# An antibody Fv against a bacterial polymerase beta nucleotidyltransferase domain-containing protein

Target sequence: MRALKRETILEEVKRIVLSYLQDIDATVYLFGSWARGRERATSDIDVAVAYSVPLPKGTLSRIRMALEESNIPYRVEVVDLTHSDEVFRQKVKQEGIIWKG

Starting Fv, numbered sequentially along each chain: VH: EVQLQESGPSLVKPSQTLSLTCSVTGDSISDFIWSWIRKFPGNKLEYMGYIEVLGSTYYHPSLKSRISITRDTSKNQYYLQLNSVTTEDTATYYCARLSSGYWGQGTSVTVSS VL: DIVLTQSPATLSVTPGDSVSLSCRASQSVYQYLHWYQQKSHESPRLLIKYASKLASGIPSRFSGSGSGTDFTLSINSVETEDFGMYFCQQNWELLYTFGGGTKLEIK

In silico complex, binder last:
Amino acid sequence: MRALKRETILEEVKRIVLSYLQDIDATVYLFGSWARGRERATSDIDVAVAYSVPLPKGTLSRIRMALEESNIPYRVEVVDLTHSDEVFRQKVKQEGIIWKG
Amino acid sequence: EVQLQESGPSLVKPSQTLSLTCSVTGDSISDFIWSWIRKFPGNKLEYMGYIEVLGSTYYHPSLKSRISITRDTSKNQYYLQLNSVTTEDTATYYCARLSSGYWGQGTSVTVSS
Amino acid sequence: DIVLTQSPATLSVTPGDSVSLSCRASQSVYQYLHWYQQKSHESPRLLIKYASKLASGIPSRFSGSGSGTDFTLSINSVETEDFGMYFCQQNWELLYTFGGGTKLEIK
């Protein structure tokens, strides 16, 4: 049951996140324990968003609010990768799973 | 290929409720944000509102007291309801997925006695 | 509300002319300005997205430029099929807005 739900949970997170970015020049990654397949029951789902032009006003806040209002049984952390340090940014780019390029 | 098609009455009496349907094929409506826009005589476009992936809505402030946007994901349709119409609501109504530039063909609605 | 002001209101030209249409935003919308064409009895057609990116299937005679508050749609060598209404639209803020339009008509 939980193993079958993993893919369903990630698809739902992806669906919600990408609905706010469909017309935006941004890259989206899944990273962290869920990307590595090492998630525990308490693990946050980690999503990173990278962009070269500022996102439309309130985009990340709307994504976070939608994820909080969803039926997803995990906390989803949405990280602004563009304003992260370079070392972290490169690690996510190298190790993350691309959801939107 | 994504297609949107508006349907509903072409004539509505003042004080009545305008109800329109947008039928979508080619993509699931639960995956995107969907809008209603209208074009008045004189070629003025007004953004009316949208429905989000989880069903939450946003409405133009001037319409907030009269407008309702809803959906039925099992029919892949979303709806516009505009209450207490007046002749000033006469317009061509469009459903759209603005992010992708997909628009329906538009439906002309006249509000008249 | 972000007000988009388009000028001129009407532009009369002969096929073959090159033209520029202006859209000015009341505050910065960065690159989140899009251009639509609407011919009589048709739905709007997306021409340019993100200020300068040509939409799929749009002829290369169309181009867009600008950022922030001042935007231009250019048509190099207008063809007879290009006459109609042109609208700019912003999606920087939640309340999406349209410009008042420019009518491109035959001289």

All structures and outcomes here are computed predictions, with nothing measured at the bench.

## CDR-H1 and the CDR3 loops

What happens with valine in place of VH Ile33 and leucine in place of VL Glu93?

Result: This candidate scores far below the starting design, which remains the running best. Originally, Ile33 rests against the target's Tyr20 and Glu93 forms a salt bridge with its Lys57. Valine is shorter and leucine uncharged, so either could matter, but the new complex is too uncertain to interpret.

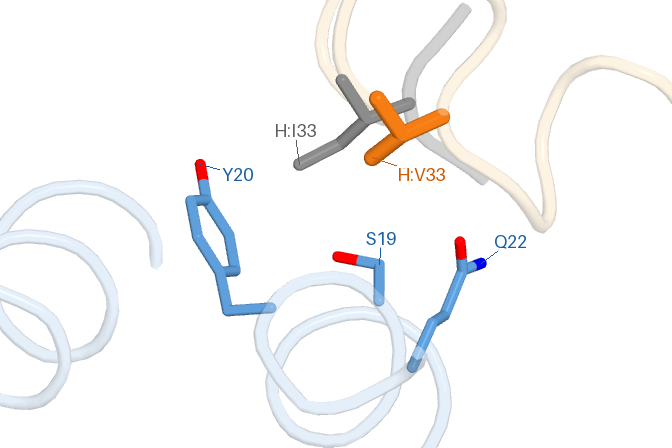
Valine in place of VH Ile33 near target Ser19, Tyr20 and Gln22, with the old side chain gray, the new orange and target residues blue. In every panel, a dashed line is a polar contact in that particular model; the description keeps to bonds found in a majority of the models.

How does aspartate fare in place of VH Ser99, in CDR-H3?

Result: It scores above the start and becomes the running best. Serine hydrogen-bonds to target Gln22, whereas aspartate only grazes Gln22 and Asp23. Elsewhere, VH Tyr50 and VL Tyr96 engage target Arg62 as VL Leu94 withdraws, and VL Tyr50 leaves target Ile24. The gain may come from this rearrangement.

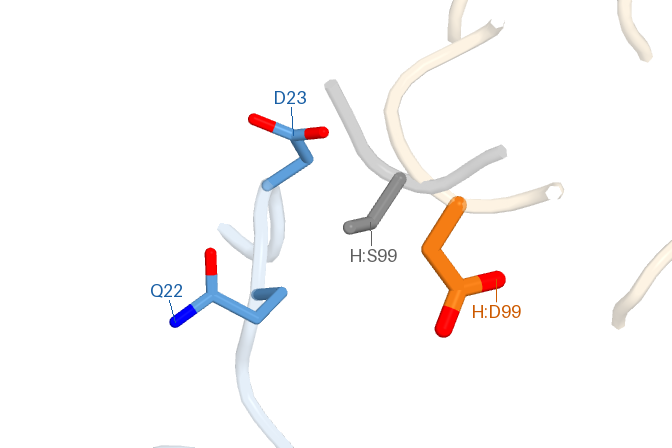
Aspartate in place of VH Ser99, with target Gln22 and Asp23.

## Around the CDR2 loops

What about histidine in place of VL Tyr50?

Result: Scoring above the running best, histidine is carried forward. Both rings lie against target Asp23 and hydrogen-bond to its backbone, while VL Tyr96 loses its bond to target Arg62. A smaller polar ring may suit this acidic spot, though the contacts do not explain the gain.

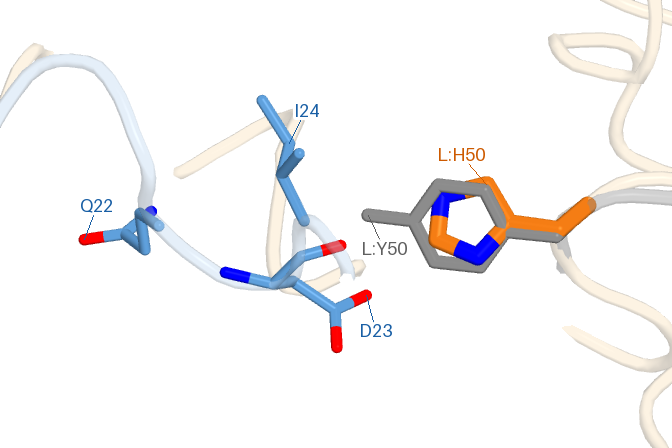
Histidine in place of VL Tyr50, with target Gln22, Asp23 and Ile24.

Suppose histidine goes in place of VH Tyr50, with glutamine in place of VL Asn91 in CDR-L3?

Result: The pair scores above the running best, and both substitutions are kept. Tyrosine hydrogen-bonds to target Arg62, which histidine hardly reaches. Either amide at VL 91 only skims target Pro56, while VH Asp99 settles against target Gln22. Neither substitution can be credited alone.

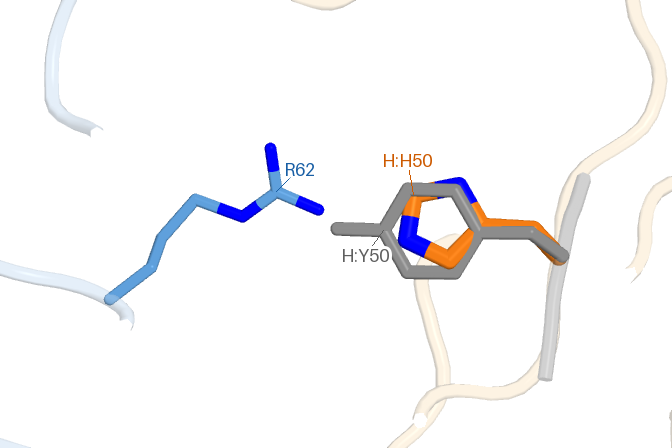
Histidine in place of VH Tyr50, with target Arg62.

What does aspartate do in place of VH Glu52?

Result: The candidate scores below the running best and is dropped. Glutamate lies against target Tyr20, hydrogen-bonds to it and forms a salt bridge with target Arg62. Aspartate retains only the hydrogen bond. The charge is the same, so the missing carbon of reach is the likely cause.

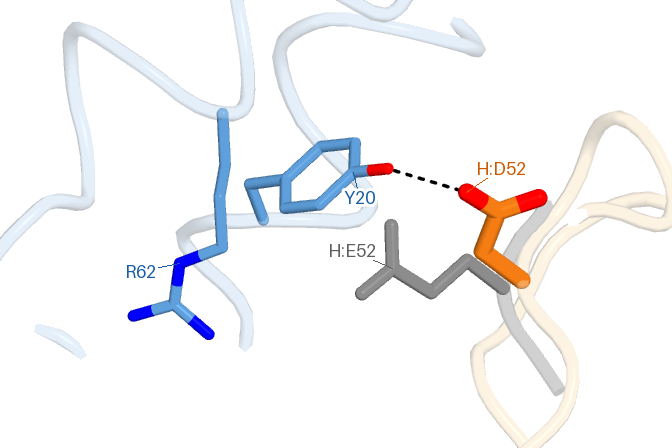
Aspartate in place of VH Glu52, with target Tyr20 and Arg62.

## Along the target from Arg15 to Asp23

How does asparagine compare in place of VH Asp31?

Result: It scores about level with the running best, which stands. Both side chains rest against target Arg15, suggesting that this contact needs no negative charge.

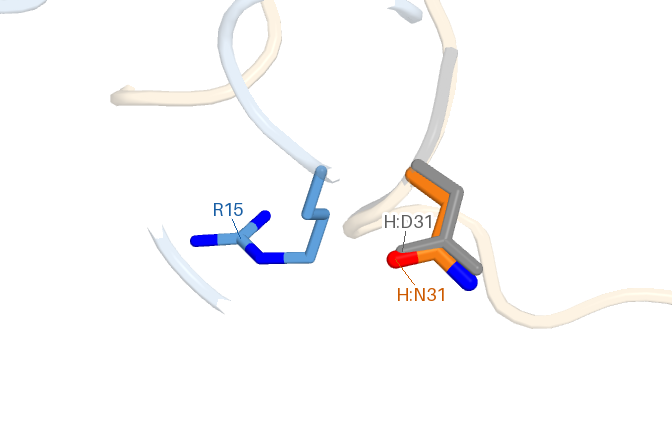
Asparagine in place of VH Asp31, with target Arg15.

What follows from tryptophan in place of VH Val53 and threonine in place of VH Asp99?

Result: Together they score far below the running best and are discarded. Valine sits against target Ser19 and Tyr20, while tryptophan lies over Glu12, Arg15 and Ile16 on that helix. Threonine gives up the contact with target Gln22. VH Ser30 loses its backbone hydrogen bond to target Arg15, VH Leu54 leaves Ile16, and VL Lys49 leaves Asp23. The bulky ring may displace its neighbours, though threonine could also contribute.

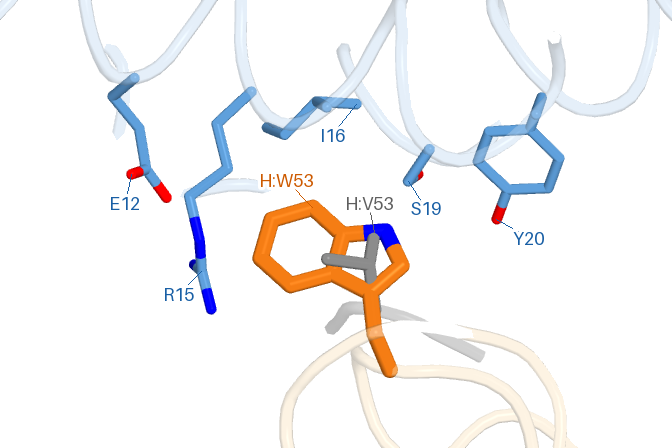
Tryptophan in place of VH Val53, with target Glu12, Arg15, Ile16, Ser19 and Tyr20.

And isoleucine in place of VH Glu52, with tyrosine in place of VL His50?

Result: Far below the running best is where this candidate scores, so neither is kept. No reliable binding arrangement emerges. Isoleucine cannot make glutamate's polar bonds to target Tyr20 and Arg62, and tyrosine reverses an earlier gain beside target Asp23, so both are plausible causes.

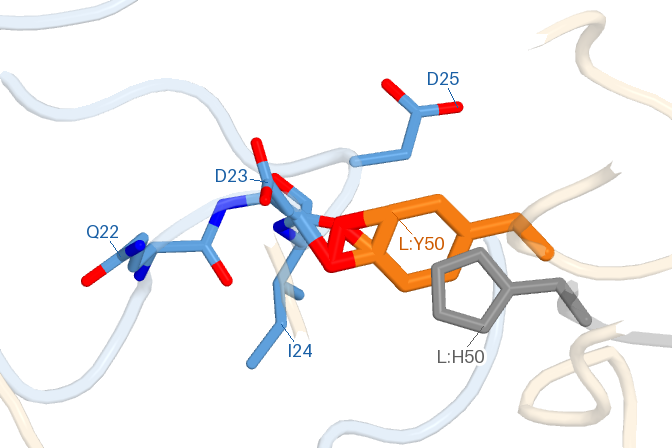
Tyrosine in place of VL His50, with target Gln22, Asp23, Ile24 and Asp25.

## The CDR1 aromatics

What changes with isoleucine in place of VL Tyr32?

Result: The candidate scores roughly the same as the running best and is not adopted. Tyrosine covers target Pro54, Leu55 and Pro56 and hydrogen-bonds to the Pro54 backbone, whereas isoleucine meets only Pro56. VL Gln31 takes over that bond, and VH Ser100 bonds to target Asp23 as VL His50 loses its own bond there. These exchanges may offset the losses.

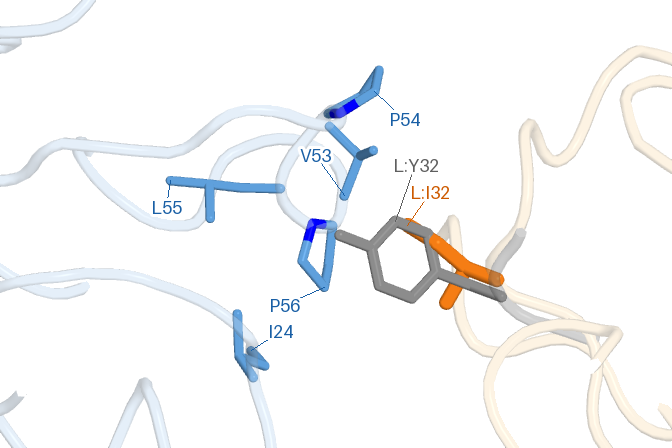
Isoleucine in place of VL Tyr32, with target Ile24 and Val53 through Pro56.

Does serine in place of VL Tyr30 make a difference?

Result: It scores on a par with the running best, so tyrosine stays. The ring leans on target Pro54, which serine scarcely reaches, so this contact appears dispensable.

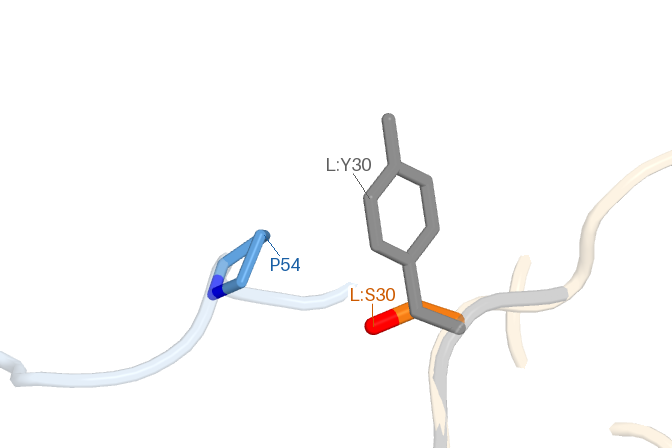
Serine in place of VL Tyr30, with target Pro54.

What of histidine in place of VH Phe32?

Result: The two score about alike, and phenylalanine remains. It lies against target Gln22, while the smaller, more polar histidine only brushes it. Close packing here seems to add little.

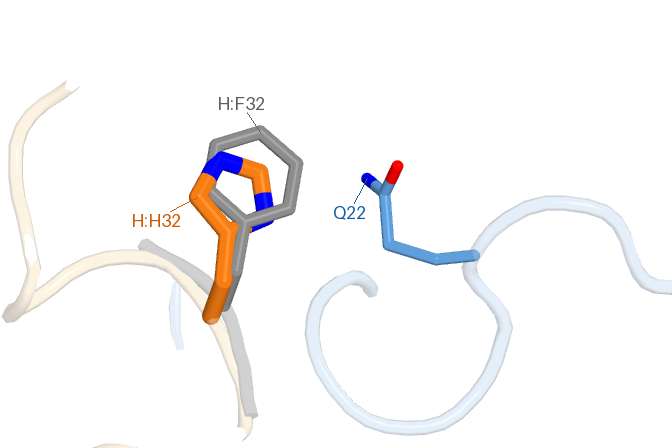
Histidine in place of VH Phe32, with target Gln22.

Where does phenylalanine in place of VL Tyr32 land?

Result: It scores below the running best and is set aside. The ring still covers target Pro54 through Pro56 but has no hydroxyl for the backbone bond, which VL Gln31 supplies instead. Isoleucine also lacks that hydroxyl yet scores level, so the cause may lie elsewhere, perhaps in VL Trp92 slipping off target Pro54 and VL His50 loosening against Asp23.

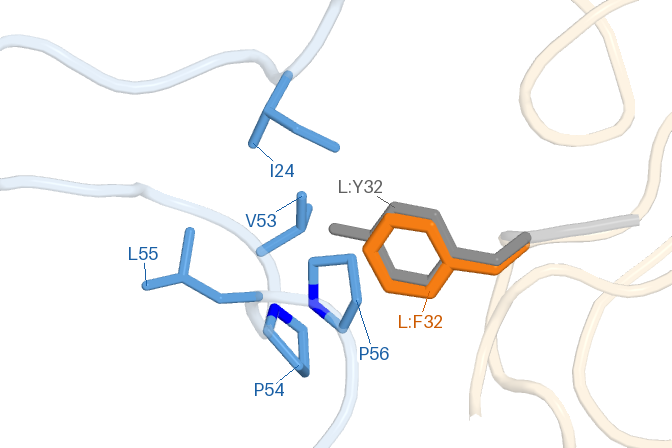
Phenylalanine in place of VL Tyr32, with target Ile24 and Val53 through Pro56.

## Around the target's Tyr20, Arg62 and Arg15

How about phenylalanine in place of both VH Ile33 and VL Leu94?

Result: This pairing scores below the running best and goes no further. Phe33 adds target Ser19 to the existing Tyr20 contact, and Phe94 presses against target Arg62, which leucine only skirts. However, VH Asp31 leaves target Arg15. One or both rings may shift the fit unfavorably.

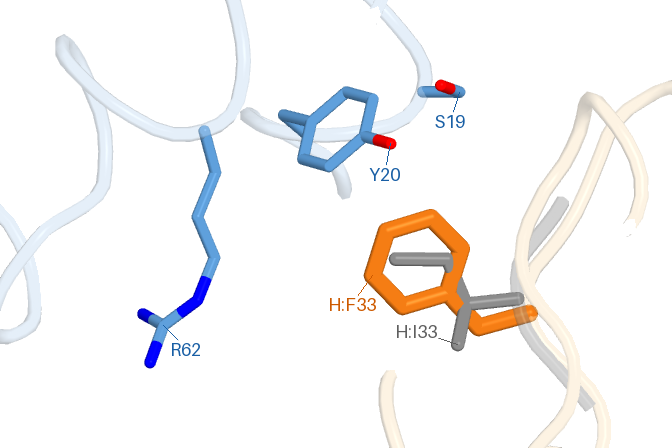
Phenylalanine in place of VH Ile33, with target Ser19, Tyr20 and Arg62.

What comes of alanine in place of VH Glu52, with tyrosine in place of VL His50?

Result: The candidate scores far below the running best, which is retained. Tyrosine preserves histidine's contacts with target Asp23, but alanine hardly reaches target Tyr20 and loses both the hydrogen bond and the Arg62 salt bridge. This points toward position 52, although the tyrosine may share the cost.

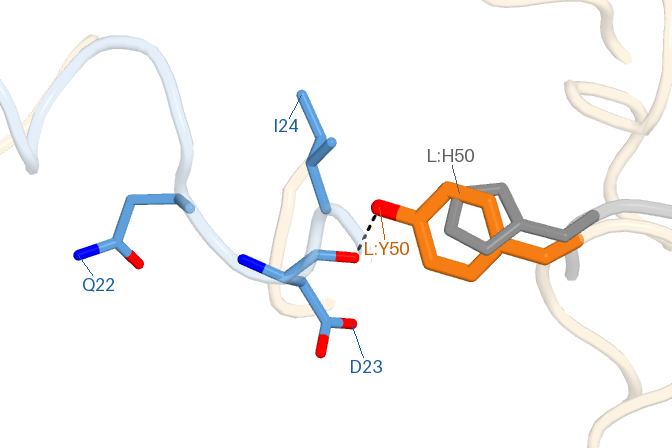
Tyrosine in place of VL His50, with target Gln22, Asp23 and Ile24.

And glycine in place of VH Asp31, with methionine in place of VH Phe32?

Result: They score below the running best and are left out. Methionine keeps the contact with target Gln22, but glycine only grazes target Arg15 and Ser19. VH His50 gains a hydrogen bond to target Arg62, while VH Val53 leaves Ser19 and VH Asp99 leaves Gln22. Glycine may loosen the loop, though its effect is not isolated.

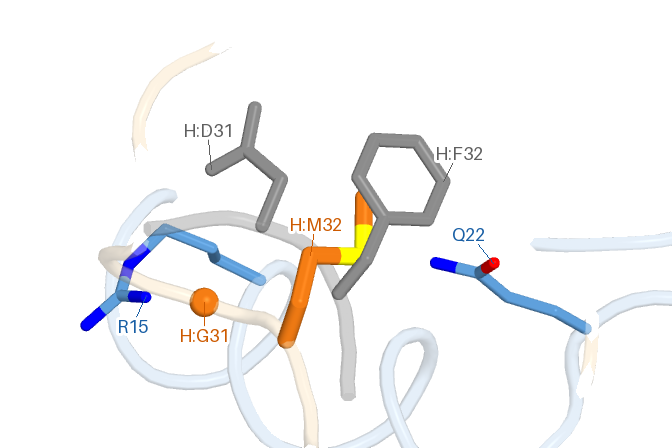
Glycine in place of VH Asp31 and methionine in place of VH Phe32, with target Arg15 and Gln22.

## The whole interface

The overall best carries VH His50, VH Asp99, VL His50 and VL Gln91. It scores far above the start, with a confidently predicted interface.

Final sequence: VH: EVQLQESGPSLVKPSQTLSLTCSVTGDSISDFIWSWIRKFPGNKLEYMGHIEVLGSTYYHPSLKSRISITRDTSKNQYYLQLNSVTTEDTATYYCARLDSGYWGQGTSVTVSS VL: DIVLTQSPATLSVTPGDSVSLSCRASQSVYQYLHWYQQKSHESPRLLIKHASKLASGIPSRFSGSGSGTDFTLSINSVETEDFGMYFCQQQWELLYTFGGGTKLEIK

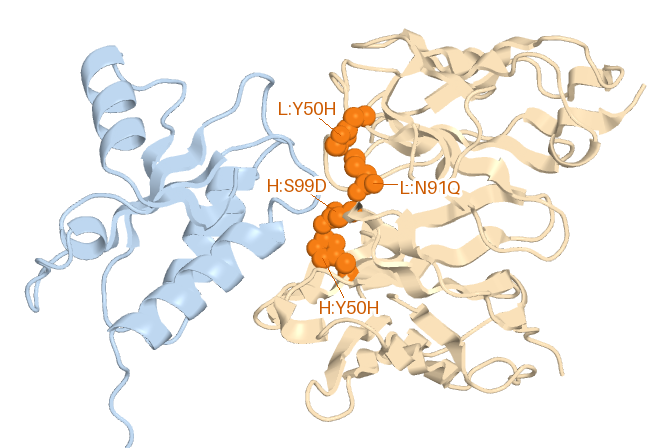
The final complex, with the target pale blue, the binder pale orange and side chains that differ from the start as orange spheres.

The predictions favor glutamate at VH 52, long enough to reach both target Tyr20 and Arg62, flanked by the aliphatic VH Ile33, Val53 and Leu54 against the target's helices. They favor aspartate at VH 99 beside target Gln22, and histidine at VL 50 with VL Lys49 at target Asp23. VH His50 and VL Gln91 are supported only as a pair. Along the target's Pro54 to Lys57 loop, the best design keeps the rings of VL Tyr32 and Trp92 and the salt bridge from VL Glu93.

VH 31 tolerates asparagine, VH 32 histidine, VL 30 serine and VL 32 isoleucine. The predictions argue against shortening VH Glu52 and against phenylalanine at VL 32. On evidence from paired substitutions only, they also discourage large rings at VH 33, VH 53 and VL 94, glycine at VH 31, and removing the charge at VH 52 or VL 93.